Student: The target is a nucleoside 2-deoxyribosyltransferase from Prevotellaceae, possibly just one domain of it: MKNKCYVSGPISGKGLNERRKAFKAAQVMLEAAGYEVVNPMENGLPSEASTNQHMKRDIQLLTECDAIFMMDKWNHSQGCYTEFMVATAIGCEIIFESNMSEIELGENKRFKTIFR

The starting binder is this minibinder: SEEIDELLDKIIPLASRMFKLFRKFAKKKGKDDDEDEEDEFEAEDELMETPEYQELYEELKPVLRRFMENR

Computed backbone of the complex, before any changes:
Amino acid sequence: MKNKCYVSGPISGKGLNERRKAFKAAQVMLEAAGYEVVNPMENGLPSEASTNQHMKRDIQLLTECDAIFMMDKWNHSQGCYTEFMVATAIGCEIIFESNMSEIELGENKRFKTIFR
Amino acid sequence: SEEIDELLDKIIPLASRMFKLFRKFAKKKGKDDDEDEEDEFEAEDELMETPEYQELYEELKPVLRRFMENR
Repeated sequence: MKNKCYVSGPISGKGLNERRKAFKAAQVMLEAAGYEVVNPMENGLPSEASTNQHMKRDIQLLTECDAIFMMDKWNHSQGCYTEFMVATAIGCEIIFESNMSEIELGENKRFKTIFR
Repeated sequence: SEEIDELLDKIIPLASRMFKLFRKFAKKKGKDDDEDEEDEFEAEDELMETPEYQELYEELKPVLRRFMENR
């Protein structure tokens, strides 16, 4: 089995329920496109875990993925930017929400892989 | 593993510093949250040519390489 896709998007703000719905919508769409999805909002670290512990767990899950889905406004989030840097380093396919009509082509312009 | 954990402790702060430079550079270009994200991607491309960002990038590269080797 392949085509594991990690969902990366901003979580902070007063719209937490809206954020959960947005991540779930992305997950449903990616599953319909044939991806096995890793949704970090549904990964079960205790609420007591520090932000750093959450970030480390999320990065570890990301490194098991073949693709990353960058939700709109990802580049306004420190966590998403970190995930983007890791994803490029491990050679993930990078899919931007703004370019969803092109997901079947697998092409994402504008960024270079750090280790190429 | 413990080695992976140690590498993550190095990656996260470096990426955070690079993000802060990105946001500062994006603000300097006059982009708002409601602006076209495509323009922010262009700002990131230009940022990668600045010396301060390149220094962080050169510091990050060997850590990421070791991370990839041990993942």

How does it sit?

Tutor: It has three helices. Helix 1 lays Leu8 and Ile12 against the target's Ile59, and Phe19 and Phe22 against its Tyr81. Helix 2 reaches the target's Asn75, His76 and Phe111, while helix 3 covers its Met85, Ala89 and Phe115. All the structures are modeled, and every effect on binding is an estimate untested by experiment.

Student: What does Arg65Glu do, in the binder's helix 3?

Tutor: Predicted affinity decreases. Arg65 rests on the target's Phe115, whereas glutamate finds no lasting partner. Arginine's long, flat-ended side chain probably suits an aromatic ring better than a short acid does. The starting design remains the current lead.

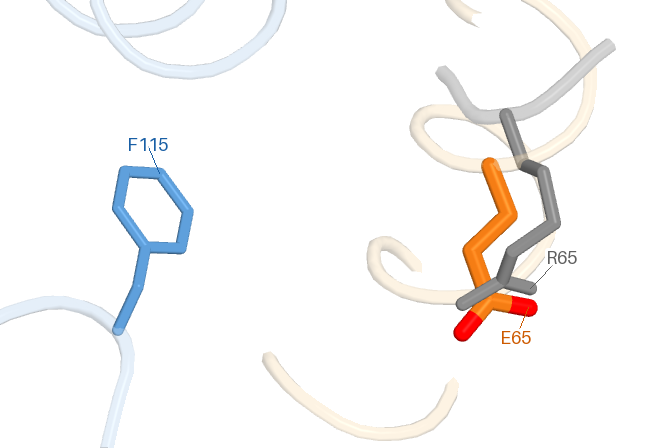
Arg65Glu beside the target's Phe115, with the old side chain gray, the new one orange and target residues blue. These views use one predicted model apiece and draw its polar contacts as dashes; the text goes by what most predictions agree on, which may be fewer bonds.

Student: What about Phe19Met together with Lys61Gln?

Tutor: That candidate is predicted to bind far worse. Phe19 normally lies against the target's His76, Ser77, Gln78 and Tyr81, and Lys61 against its Phe115. With both replaced, the binder has no reliable placement, and this pair alone cannot tell us which mutation is responsible.

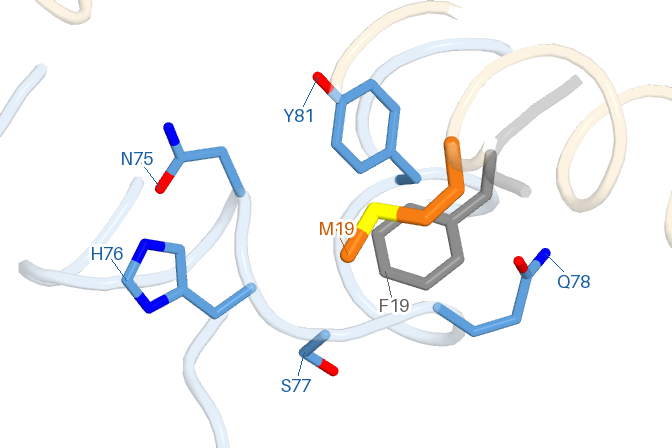
Phe19Met with target residues Asn75, His76, Ser77, Gln78 and Tyr81.

Student: And Glu37Leu, in helix 2?

Tutor: Predicted binding is essentially unchanged. Glu37 sits near the target's Asp72, another negative charge. Leucine removes that pairing but only grazes the target's Asn75 and Ser98. Even with a new salt bridge from the binder's Glu35 to Lys73, there is no net gain, so Glu37 stays.

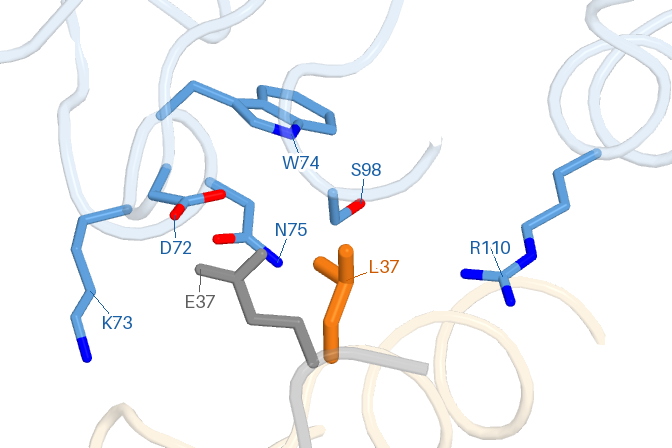
Glu37Leu with target residues including Asp72, Asn75 and Ser98.

Student: How does Phe19His fare?

Tutor: Predicted affinity is about the same. Histidine keeps the packing on the target's Gln78 and Tyr81 and hydrogen-bonds to the backbone of Asn75, while the binder's Arg23 loses its bond to that backbone. A smaller, polar ring seems able to stand in, but the current lead keeps phenylalanine.

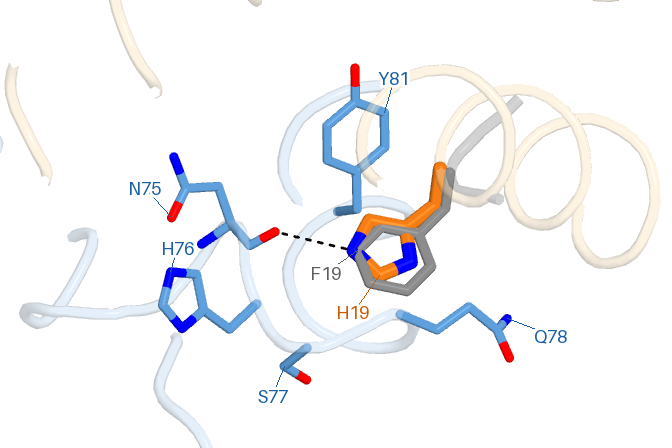
Phe19His with the target's Asn75 through Gln78 and Tyr81.

Student: And Phe19Leu?

Tutor: Predicted binding is greatly reduced, and the model has no convincing arrangement for the complex. Leucine is hydrophobic, but branched rather than flat. Since histidine is tolerated, I infer that the target surface around Gln78 and Tyr81 needs an aromatic ring more than mere greasiness.

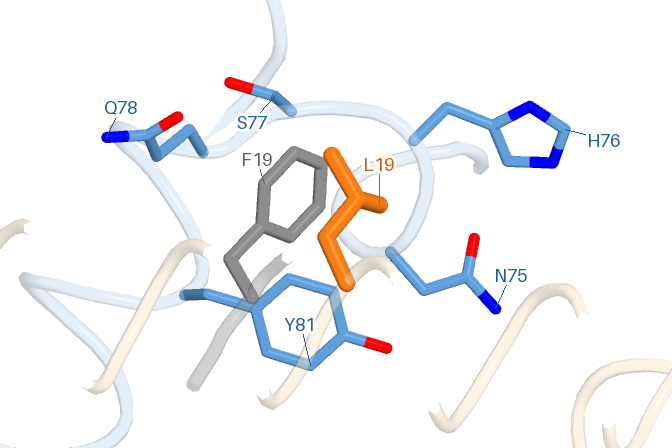
Phe19Leu with the target's Asn75 through Gln78 and Tyr81.

Student: What happens with Glu37Arg plus Leu60Lys?

Tutor: Predicted affinity decreases sharply, leaving the binder's position uncertain. Arginine might complement the target's Asp72, but lysine puts a charge where Leu60 lies on the target's nonpolar Met85. Burying that charge is a plausible cost, though the two effects cannot be separated.

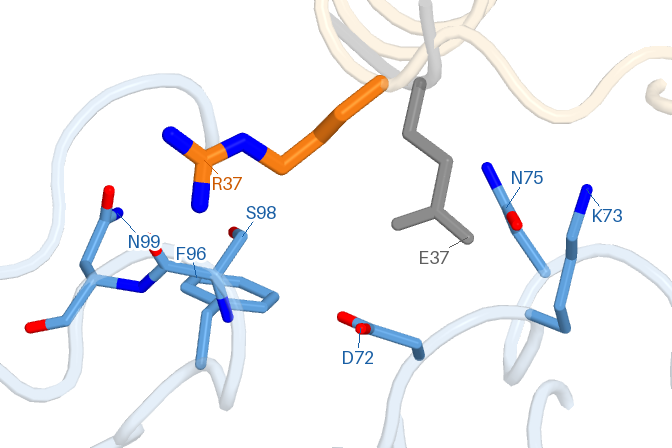
Glu37Arg, laid onto the earlier design's pose, with target residues including Asp72, Lys73 and Asn75.

Student: What about Glu42Ile, in helix 2?

Tutor: It is predicted to bind worse. Glu42 only brushes the target's Arg110, and isoleucine makes no consistent contact. Losing a weak charge attraction may matter, but such slim contacts do not really explain the drop.

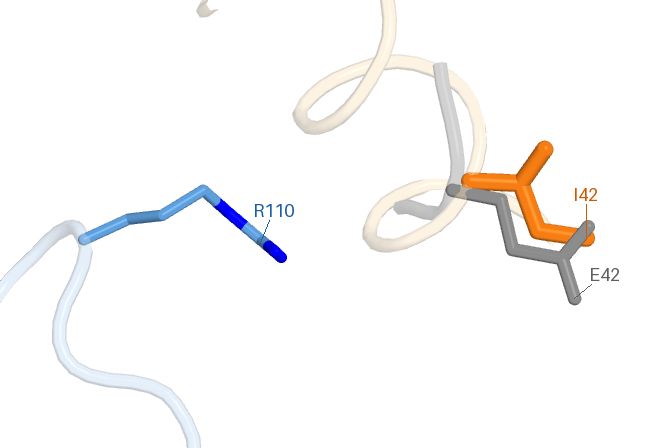
Glu42Ile near the target's Arg110.

Student: And Ile12Lys, in helix 1?

Tutor: There is a large decrease in predicted affinity, with no dependable binding mode. Ile12 nestles against the target's Met55 and Ile59. Lysine would bring a positive charge to that oily patch, near the target's own Lys56, which is probably a poor match.

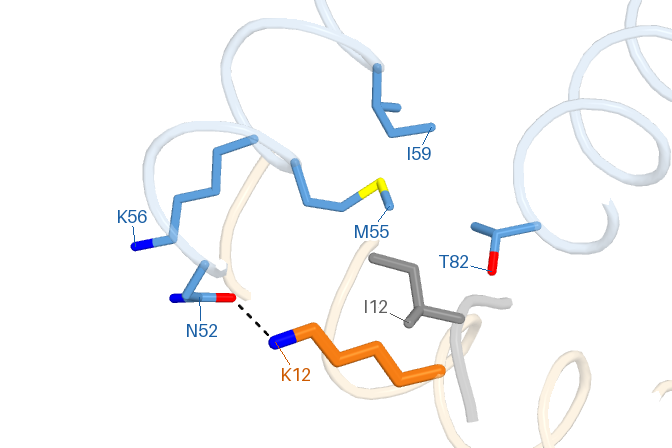
Ile12Lys with target residues including Met55, Lys56 and Ile59.

Student: What does Glu40Lys do, in helix 2?

Tutor: Predicted binding is severely reduced. Glu40 hydrogen-bonds to the target's Asn75 and His76, and with lysine the model cannot place the binder with any certainty. A long, positively charged side chain appears ill suited to this spot.

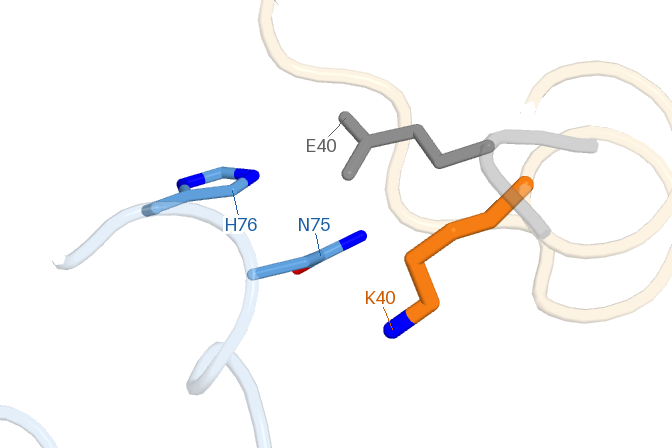
Glu40Lys with the target's Asn75 and His76.

Student: How about Asp34Val, in the loop after helix 1?

Tutor: Predicted binding is about unchanged. Asp34 hardly reaches the target's Lys73, and valine has no regular partner. The position seems peripheral, and the mutation is not kept.

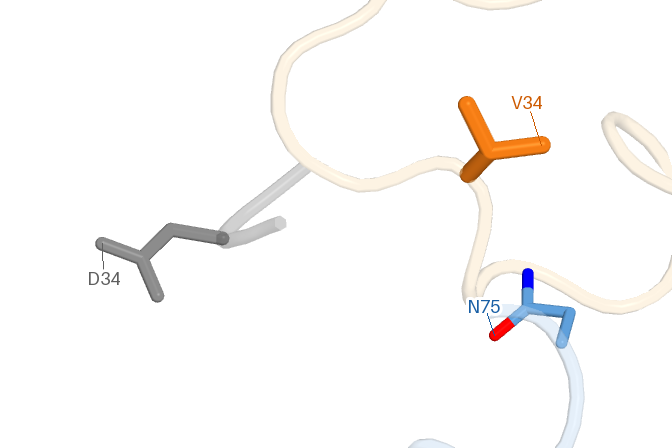
Asp34Val near the target's Asn75, with the old binder laid onto the new pose.

Student: And Phe22Ile with Phe41Tyr?

Tutor: The pair is predicted to bind much worse, with no trustworthy docking. Phe22 normally leans on the target's Asn75 and Tyr81, and Phe41 on its Arg110 and Phe111. One mutation removes a ring and the other adds a hydroxyl that may be awkward to bury. Either could be responsible.

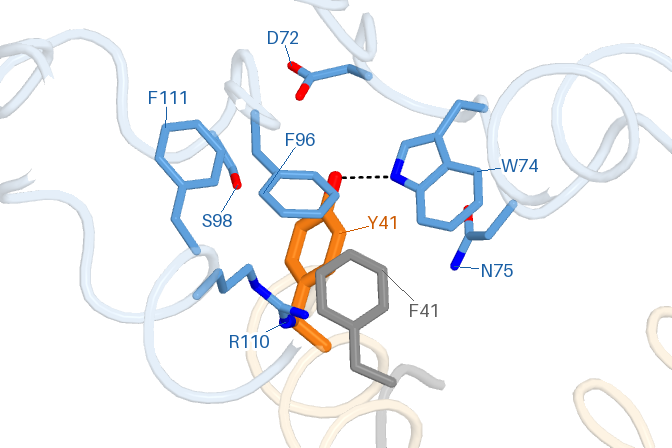
Phe41Tyr with target residues including Phe96, Arg110 and Phe111.

Student: What about Glu40Ile with Arg71Gln?

Tutor: Predicted affinity increases, and this candidate becomes the current lead. Ile40 gives up glutamate's hydrogen bonds and settles against the target's Trp74 and Asn75. Gln71 loses arginine's contact with the target's Ile90 and just skims Thr63. Elsewhere, the binder's Asp32 backbone bonds to His76, and its Glu37 moves away from Asp72 to meet Phe96 and Ser98.

Student: Why would Ile40 work where lysine does not?

Tutor: A compact, nonpolar side chain can cover tryptophan without burying a charge. That is an inference, though, and neither mutation can take the credit alone.

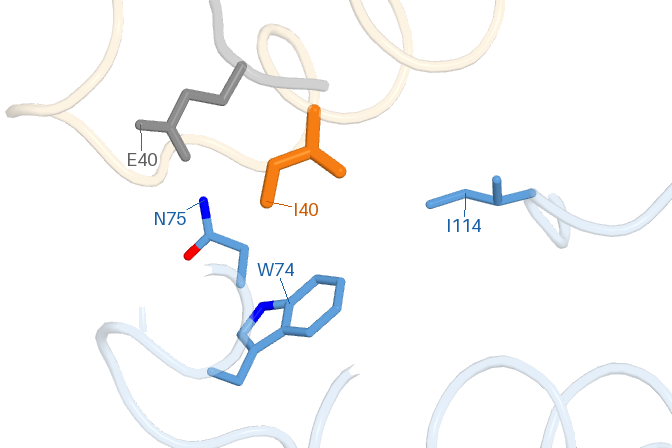
Glu40Ile with the target's Trp74, Asn75 and Ile114, the old binder laid onto the new pose.

Student: What does Phe41Met do on that background?

Tutor: Predicted binding is improved, so it joins the current lead. Phenylalanine lies on the target's Phe111, whereas methionine reaches Phe84. Its flexible, nonpolar chain may fit this aromatic surface more easily than a rigid ring. The binder's Glu38 also gains a salt bridge to Lys109, while its Leu60 loses touch with Phe115.

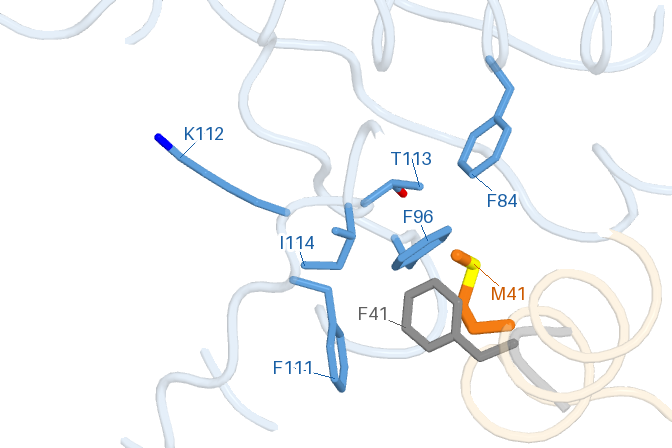
Phe41Met with target residues including Phe84, Phe96 and Phe111.

Student: And Phe19Met on its own?

Tutor: Predicted affinity decreases steeply, and the binder has no well-defined place on the target. So this mutation is damaging even without Lys61Gln. Like leucine, methionine lacks the flat face that phenylalanine and histidine offer the target's Gln78 and Tyr81, which supports the case for a ring.

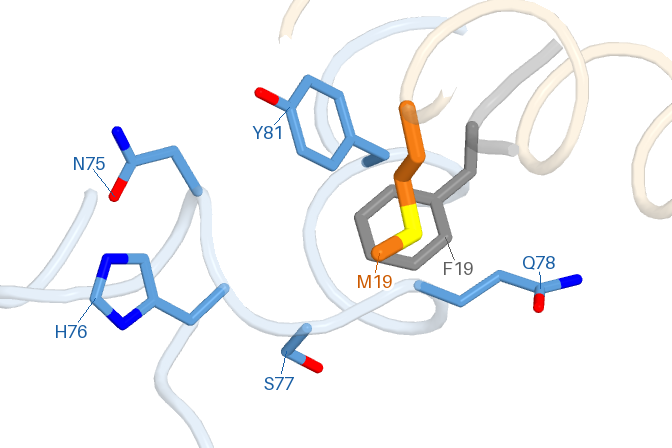
Phe19Met with the target's Asn75 through Gln78 and Tyr81.

Student: How does Met48Ile with Phe67Tyr fare?

Tutor: It is predicted to bind far worse. Ile48 gains the target's Phe84 and Ile114, where methionine has no stable contact, but Tyr67 keeps only Thr63 and loses Ile59. The whole binder shifts: its Leu8 trades Ile59 and Gln60 for Met55, and its Asp9 loses the salt bridge to Lys56. The new contacts apparently do not repay that disruption, whichever mutation causes it.

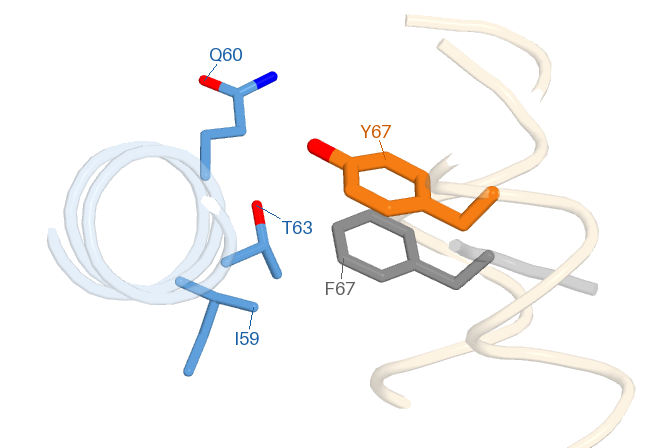
Phe67Tyr with the target's Ile59, Gln60 and Thr63.

Student: What about Asp5Ile, early in helix 1?

Tutor: Predicted binding is reduced. Asp5 lies against the target's Lys56 and forms a salt bridge with it, while isoleucine scarcely touches it. The binder's Glu38 also loses its bridge to Lys109. An acid seems the better partner for Lys56.

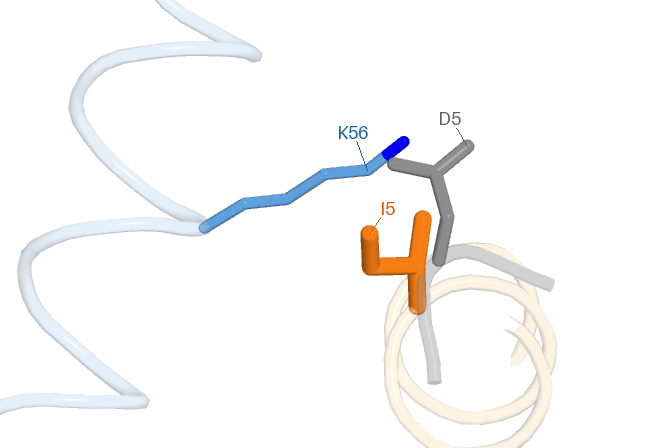
Asp5Ile beside the target's Lys56.

Student: And Pro62Glu, in helix 3?

Tutor: This candidate is predicted to bind better and becomes the current lead. Neither residue makes lasting contact with the target, so the effect is probably indirect. Proline lacks the backbone hydrogen a helix uses for bonding, and glutamate may make helix 3 more regular. The binder's Lys61 now meets the target's Ala89 and its Ile11 meets Ile59, although the Glu38 bridge to Lys109 is lost.

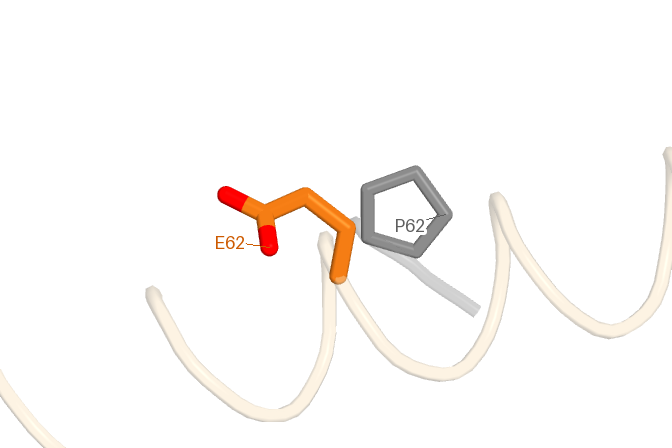
Pro62Glu, with no target residue close enough to be drawn.

Student: What does Glu37Leu do in this setting?

Tutor: Predicted affinity hardly moves. Glu37 now hydrogen-bonds to the target's Trp74 and rests on Phe96. Leucine keeps Phe96 and exchanges that bond for contact with Asn99. The binder's Arg23 gains a bond to His76, while its Met41 loses Phe96. These trades seem to cancel, and Glu37 stays.

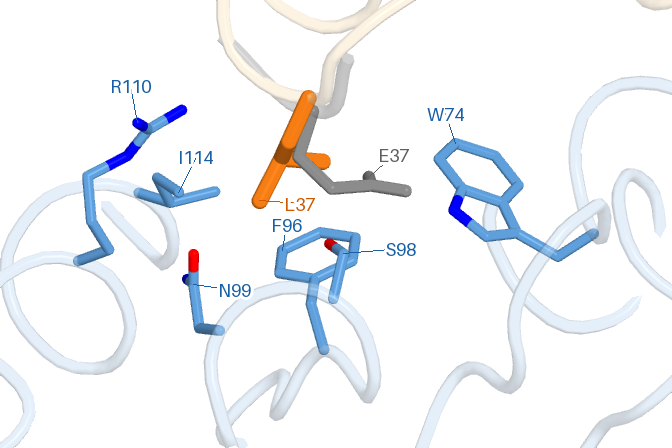
Glu37Leu with target residues including Trp74, Phe96 and Asn99.

Student: Which design comes out best overall?

Tutor: The one carrying Glu40Ile, Phe41Met, Pro62Glu and Arg71Gln. It is predicted to bind far better than the start, with a confidently modeled interface. Its sequence is: SEEIDELLDKIIPLASRMFKLFRKFAKKKGKDDDEDEEDIMEAEDELMETPEYQELYEELKEVLRRFMENQ

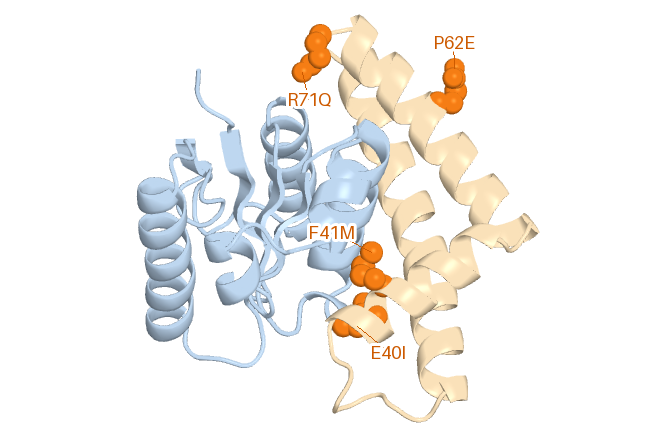
The final complex, with the target pale blue, the binder pale orange and the side chains that differ from the start as orange spheres.

Student: So what does this target want from a binder?

Tutor: In helix 1, the predictions favor an acid at position 5 facing the target's Lys56, a hydrophobic residue at 12 on Met55, and an aromatic ring at 19 against Gln78 and Tyr81. In helix 2, they favor flexible methionine at 41 on the target's Phe84 and Phe96. Isoleucine at 40 appears to suit Trp74, though it is only seen alongside Gln71.

In helix 3, they favor glutamate over proline at 62 and arginine over glutamate at 65. The binder's Phe22, Leu60 and Phe67 look worth keeping against the target's Tyr81, Met85 and Thr63, respectively, but the evidence comes only from paired mutations. Positions 34 and 37 have some latitude.

The predictions argue against lysine at 12 or 40, leucine or methionine at 19, and isoleucine in place of the acids at 5 or 42. A hydrophobic side chain seems to help only where the target offers a surface that matches its shape.